The target was a transcriptional regulator from Bacteroidota, possibly just one domain of it.

Target sequence: MDRHWNTEKLNKYLSRIDGAIMAGKYNLAVKLAHRCLKQYYASFIKLYDVPLEQLQPDNVRYMAITICRYLNSYFRKCGIPYSERRLMFISLVSNVIFIATMNLYDSRDDYLADKAMATYARENVGSIISYMMRYFS

Starting binder: MLTVKEAFELHMKKLKEFNKLLDEYEGTEDEDSEEVTRRFDELAAEMDDIYEQGEADIERKRQ

Co-folded model of the target and the binder:
Amino acid sequence: MDRHWNTEKLNKYLSRIDGAIMAGKYNLAVKLAHRCLKQYYASFIKLYDVPLEQLQPDNVRYMAITICRYLNSYFRKCGIPYSERRLMFISLVSNVIFIATMNLYDSRDDYLADKAMATYARENVGSIISYMMRYFS
Amino acid sequence: MLTVKEAFELHMKKLKEFNKLLDEYEGTEDEDSEEVTRRFDELAAEMDDIYEQGEADIERKRQ
């Protein structure tokens, strides 16, 4: 099995997203941001045996809620200082990315992401994964 | 009723507000006060509602 994520893997993915944004391919950038986050969350869940009540492999919102519950328990058990609201922030960012992605995959409209949407998705995916990697590498 | 694009944009705005509150109160004596807790809970509830409106817009477009 491949190693869990590290800084090099994150930076390669972020560079792909940045390239899409620079090319004006904002739908692609949002899809890549979602894929990045999904792959990280799936890898985390598997590596740390995070308990799942349901299998929802494409639902980053559900994954984030599940991971945040696990992190809250883990940090409390180990006595690691943390912010519950930072964990809530992770979950809320995942809502936004999931909404954007659902529209791009399920809509019959040619609904296009714009630069602001793509940039926001990119910045927050980087922030979430960097935060979690500080504690889990 | 919000479109999915409007839901995304408003949710982003509320997340920026949420992050500003984190920067302002995290680590301070007031971070667990009743008023600060209410402000965070309201933003989270607003964002959940915005999320639901985005889902509803997607469902309408499937018809």

Every structure and effect on binding here came from a prediction model, and none was measured.

The first mutant carried E31A and E55R. The binder's loop residue E31 hydrogen-bonded through its backbone to target R85, while E55 only grazed target M102. What happened to predicted binding was that it stayed put, so the starting design remained the baseline, the best so far. A31 kept the hydrogen bond, which needed no particular side chain, and R55 found no steady partner.

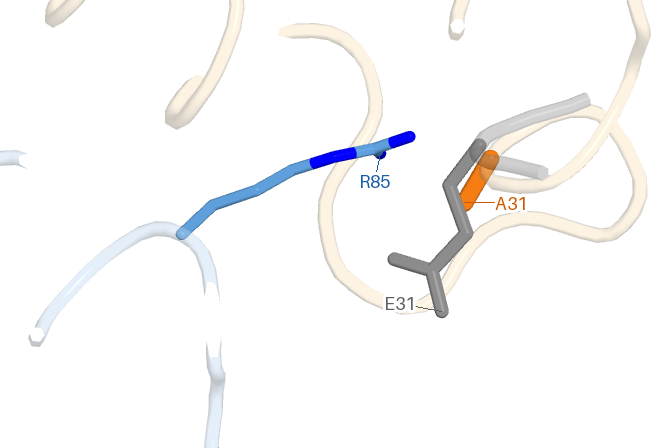
E31A beside target R85, with the old side chain in gray, the new one in orange and target residues in blue. Here and below, any dashes link polar atoms that lie close in one sampled model; the text counts only contacts that most of the models share.

Next came H11Y and E55L. H11, on the binder's first helix, lay against target L92, N95 and V96. Per the model, binding moved neither up nor down, and the baseline stood. Y11 hydrogen-bonded to N95 and the backbone of L92, while L55 merely brushed target I99. New hydrogen bonds may only repay the cost of taking polar groups out of water.

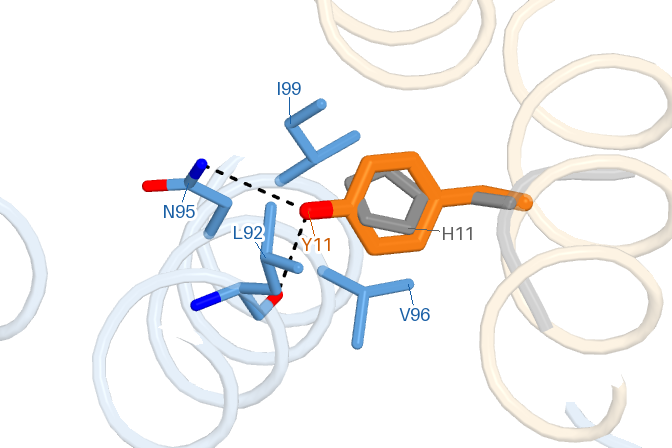
H11Y with target L92, N95, V96 and I99.

Then came K5I, L15V and F40N. Binder K5 touched target Y111, L15 nestled among target F89, L92, V93 and Y120, and F40, on the second helix, leaned on target R85. The trio appeared severely detrimental to predicted binding and was dropped. The model could not place this binder with confidence. Shrinking L15 or F40 plausibly removed important packing, though no change was tested alone.

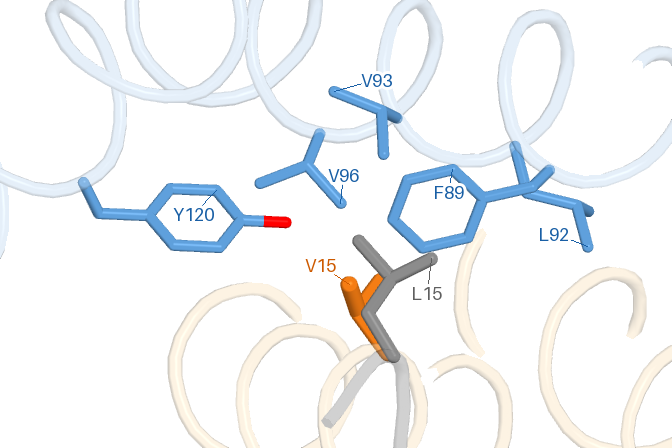
L15V with target F89, L92, V93, V96 and Y120.

Another mutant combined F8L, F18Y and M47L. Binder F8 rested on target V96, A100 and M117, F18 on M88, F89 and L92, and M47 on L92. Predicted binding stayed about level, and the baseline was unchanged. L8 traded target M117 for I99 and Y111, Y18 added a hydrogen bond to the target's R85 backbone, and L47 still met L92. These conservative changes may each have mattered little, or may have offset one another.

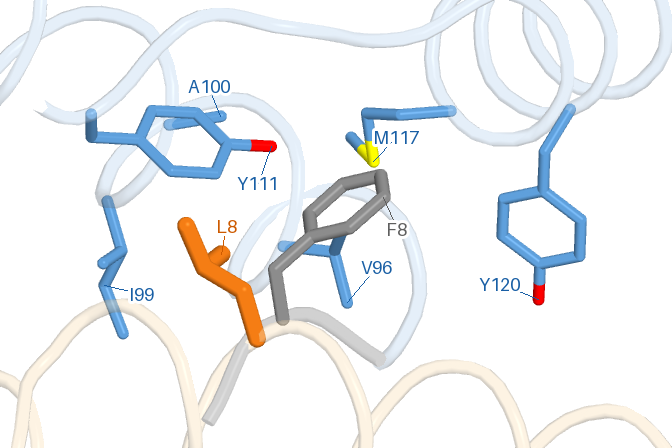
F8L with target V96, I99, A100, Y111, M117 and Y120.

E6L, M12E and K16P followed. Binder E6 had no steady partner, while M12 and K16 both lay on target Y120. Per the model, binding moved downward, and the mutant was set aside. No reliable complex emerged. Proline tends to break a helix, and glutamate suits a greasy surface poorly, so either could have been responsible.

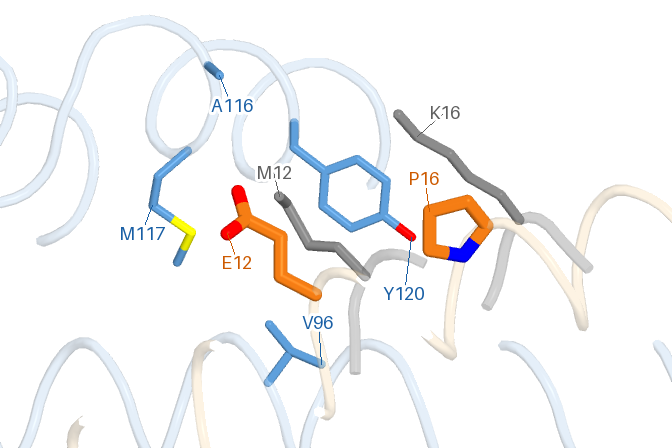
M12E and K16P with target V96, A116, M117 and Y120.

The next changes were L22F, E31A and F40K. Binder L22 sat against target R85, R86 and F89, and both E31 and F40 met R85. The set appeared very harmful to predicted binding and was discarded. The binder's placement was again uncertain. E31A had been tolerated earlier, so suspicion fell on crowding by F22 or on the positive K40 beside a target arginine.

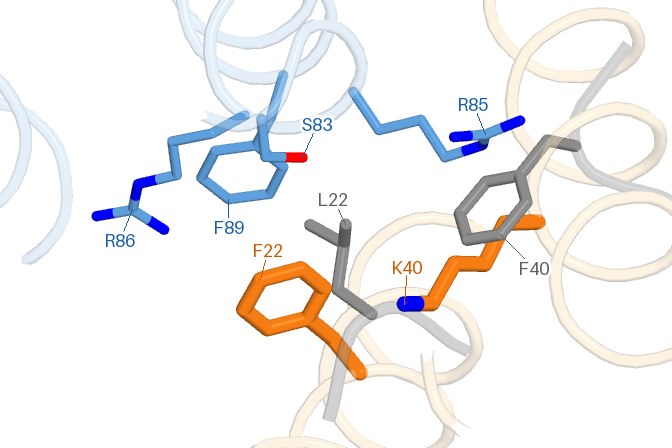
L22F and F40K with target S83, R85, R86 and F89.

F18Y then returned, with N19K. Binder F18 covered target M88, F89 and L92, and N19 touched F89. What happened to predicted binding was that it went up, making this the new baseline. Y18 kept the ring's packing and hydrogen-bonded to the target's R85 backbone. K19 lay on F89, though near the like charge of target R86. The hydroxyl was an appealing explanation, but F18Y had also been in a neutral mutant, so the credit stayed with the pair.

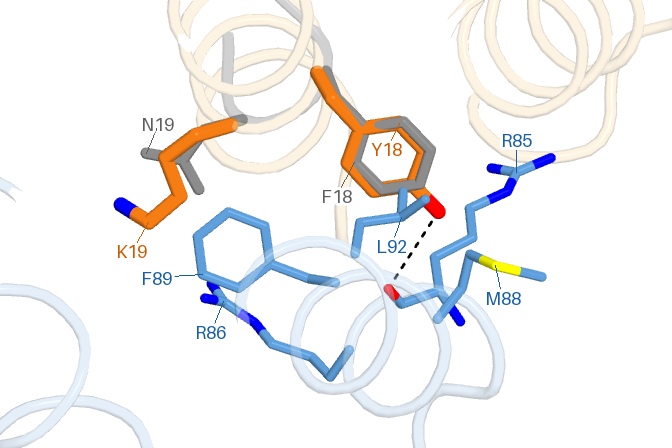
F18Y and N19K with target R85, R86, M88, F89 and L92.

Onto that baseline went F8L, A44K and K61R. Binder F8 still contacted target V96, A100 and M117, while A44 and K61 had no steady partners in this complex. Per the model, binding moved upward, and all three were carried forward. L8 kept the old contacts and added target I99 and Y111, and K44 reached target M88. The binder's R61 hydrogen-bonded to target N103 and formed a salt bridge with D110. A broader interface probably helped, though the contributions could not be separated.

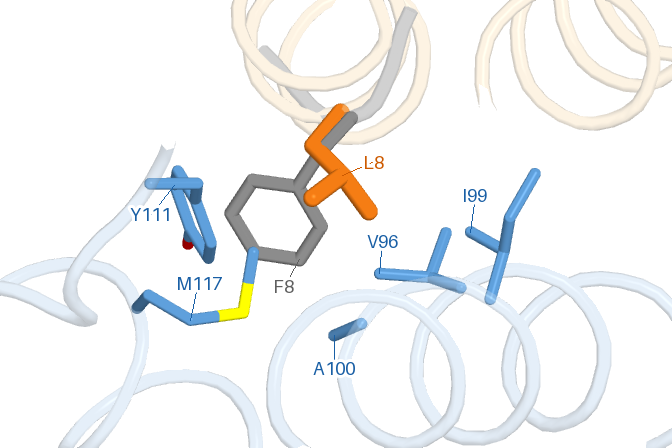
F8L with target V96, I99, A100, Y111 and M117.

Next were L8A, M12N and R62Y. Binder L8 filled the target patch around V96, I99 and A100, M12 lay on target M117 and Y120, and R62 made a salt bridge with target D106. These changes appeared strongly detrimental to predicted binding and were not kept. A8 scarcely reached its patch, N12 retained only Y120, and Y62 just brushed D106. Lost hydrophobic burial and the lost charge pair were both likely costs.

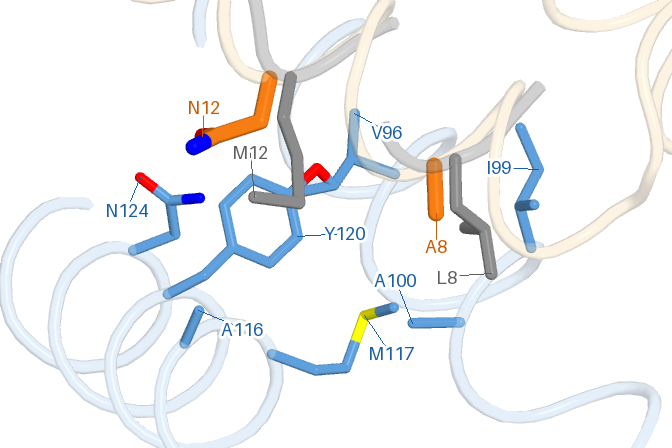
L8A and M12N with target V96, I99, A100, A116, M117, Y120 and N124.

T37D, F40A and Y51F all altered the binder's second helix. T37 hydrogen-bonded to target R85, F40 pressed against it, and Y51 touched the target's R61, N95 and I99. Predicted binding went down sharply, and the baseline stayed. D37 formed a salt bridge with R85, A40 still touched it, and F51 added target F98, but binder E26 lost its hydrogen bond to target S83. Removing the ring at 40 may have unsettled this region, although the other changes could have contributed.

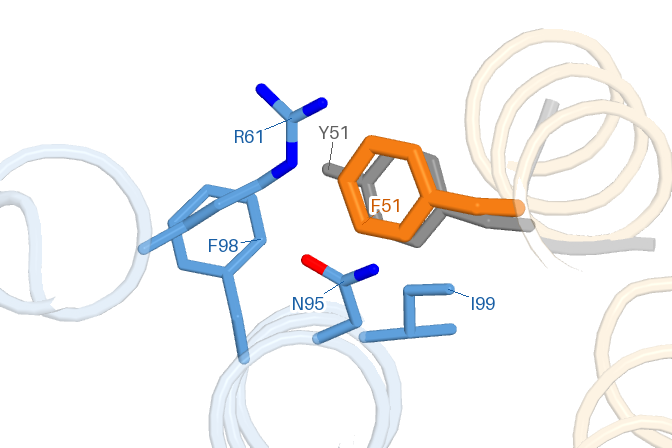
Y51F with the target's R61, N95, F98 and I99.

Then came M12G, E26L and R62K. Binder M12 rested on target M117 and Y120, the loop residue E26 bonded to target S83 and R86, and R62 paired with target D106. Per the model, binding moved far downward, and the mutant was dropped. G12 made no steady contact, L26 merely leaned on S83, and K62 touched D106 without a salt bridge. Binder D23 also lost its bridge to R86. Packing and charge pairing probably both suffered, and glycine may have loosened the helix.

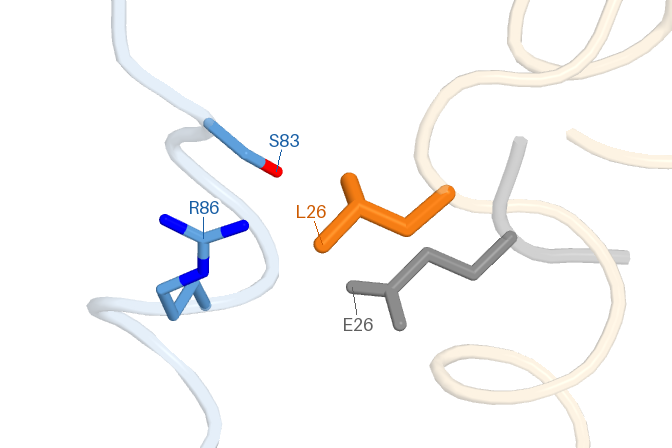
E26L with target S83 and R86.

K5W was tried alone, replacing the binder lysine that touched target Y111. It appeared inconsequential for predicted binding and was not adopted. W5 settled on target L104 and L112, but binder L8 lost target Y111 and binder R61 lost target D110. The large ring seemed to exchange contacts at the interface's edge without net benefit.

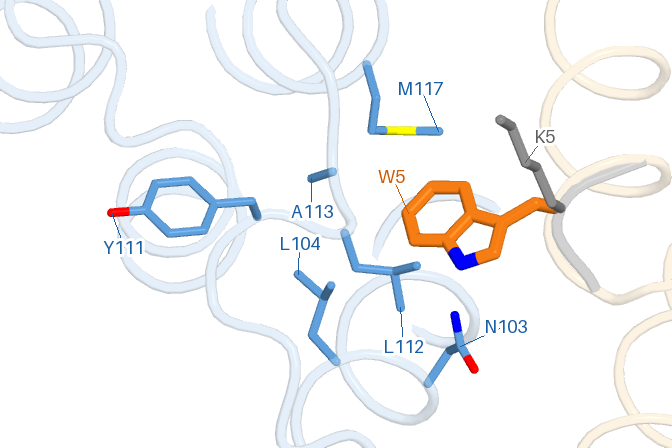
K5W with target N103, L104, Y111, L112, A113 and M117.

L15I and Y18V came together. Binder L15 sat among target F89, L92, V93 and Y120, while Y18 spanned target R85, M88, F89 and L92. What happened to predicted binding was a steep fall, so neither was kept. I15 held only L92 and V93, and V18 only F89, with the backbone hydrogen bond gone. Both new side chains branch close to the backbone, and probably lacked the shape and reach this surface needed.

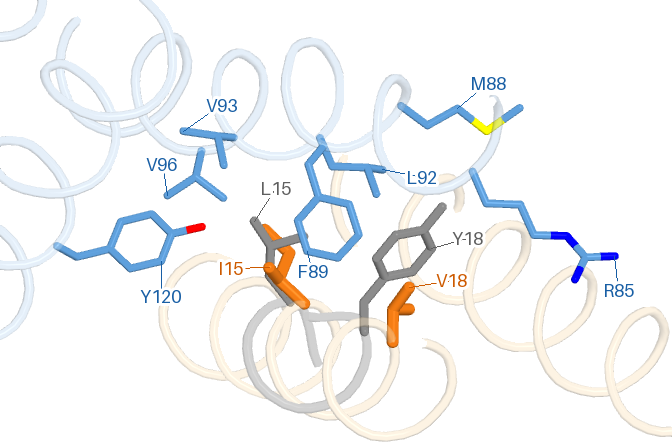
L15I and Y18V with target R85, M88, F89, L92, V93, V96 and Y120.

F40L, on its own, changed the binder ring lying against target R85. Per the model, binding moved a long way downward, and F40 stayed. L40 still touched R85, and binder D32 gained a salt bridge to it, but binder Y18 no longer packed against it and E26 lost its hydrogen bond to target S83. An aromatic face can stabilize an arginine's positive charge, so the ring may have held R85 and its surroundings in place. That fitted the poor predictions with asparagine, lysine and alanine here too.

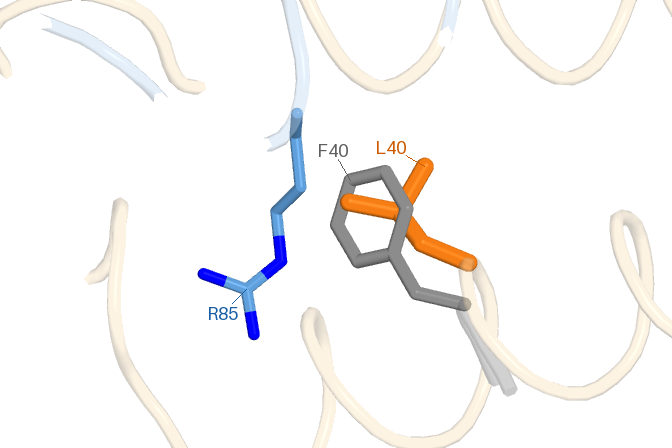
F40L with target R85.

M12I was also a single change, at the binder methionine lying on target M117 and Y120. It appeared beneficial to predicted binding and entered the baseline. I12 kept both partners and added target V96. Binder K5 and L8 lost target Y111, while binder E9 was no longer near the like charge of target D114. A compact hydrophobe likely fitted this spot well, consistent with the poorer mutants carrying glutamate, asparagine or glycine here.

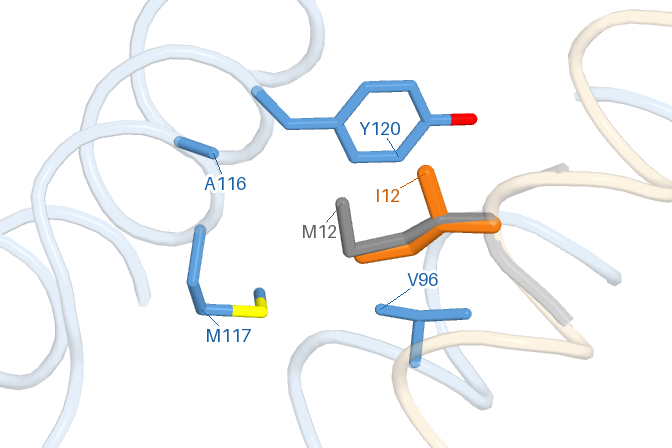
M12I with target V96, A116, M117 and Y120.

V4T, L22I and M47E followed. Binder V4 touched target N103, L22 target R85 and R86, and M47 target L92. Predicted binding went down, and the baseline held. Each new residue kept its partners, and I22 added target F89, but binder L8 and I12 lost target V96, and H11 lost L92. Placing the charged E47 against a leucine may have disturbed the hydrophobic center, though that change was not isolated.

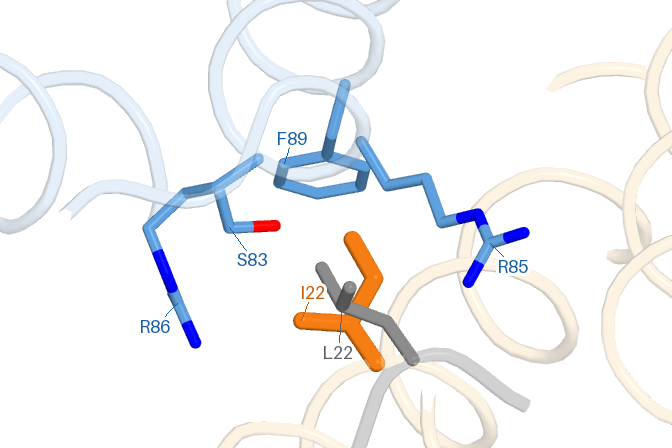
L22I with target S83, R85, R86 and F89.

The best design overall therefore carried F8L, M12I, F18Y, N19K, A44K and K61R. Its complex was confidently modelled, and its predicted binding was far better than the starting design's.

Final binder: MLTVKEALELHIKKLKEYKKLLDEYEGTEDEDSEEVTRRFDELKAEMDDIYEQGEADIERRRQ

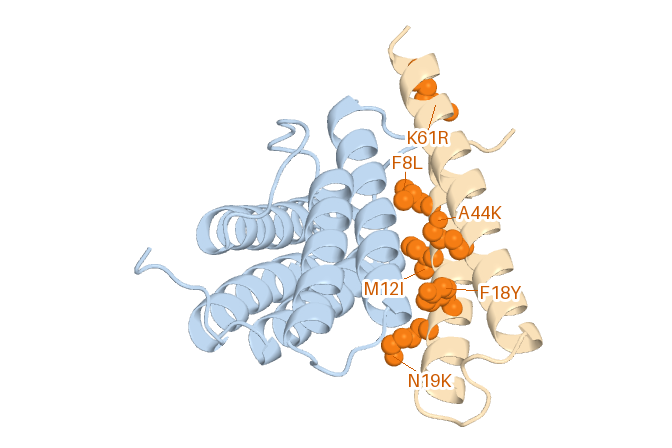
The whole final complex, with the target in pale blue, the binder in pale orange and side chains that differ from the start as orange spheres.

For this target, the predictions favored a binder helix laying hydrophobic side chains along the target's F89, L92, V93, V96, I99, A100, M117 and Y120. That meant leucine at binder positions 8, 15 and 22, isoleucine at 12, and tyrosine at 18, whose hydroxyl could reach the target's R85 backbone. The second helix supplied M47 against target L92, Y51 against target N95 and I99, and above all F40 against target R85, where even leucine fared badly.

Around that core, the favored designs kept complementary charges: binder D23 and E26 facing target R86, and binder R62 facing target D106. Binder positions 5, 11, 31 and 55 looked more forgiving. Binder K19, K44 and R61 arrived only alongside other changes, and R61 held no steady contact in the final complex, so their individual value remained uncertain.

The predictions argued against losing the ring at binder position 40 and, with less certainty because the changes came in groups, against shrinking binder positions 8, 15 or 18, putting polar residues or glycine at 12, burying a charge at 47, or placing proline in the binding helix.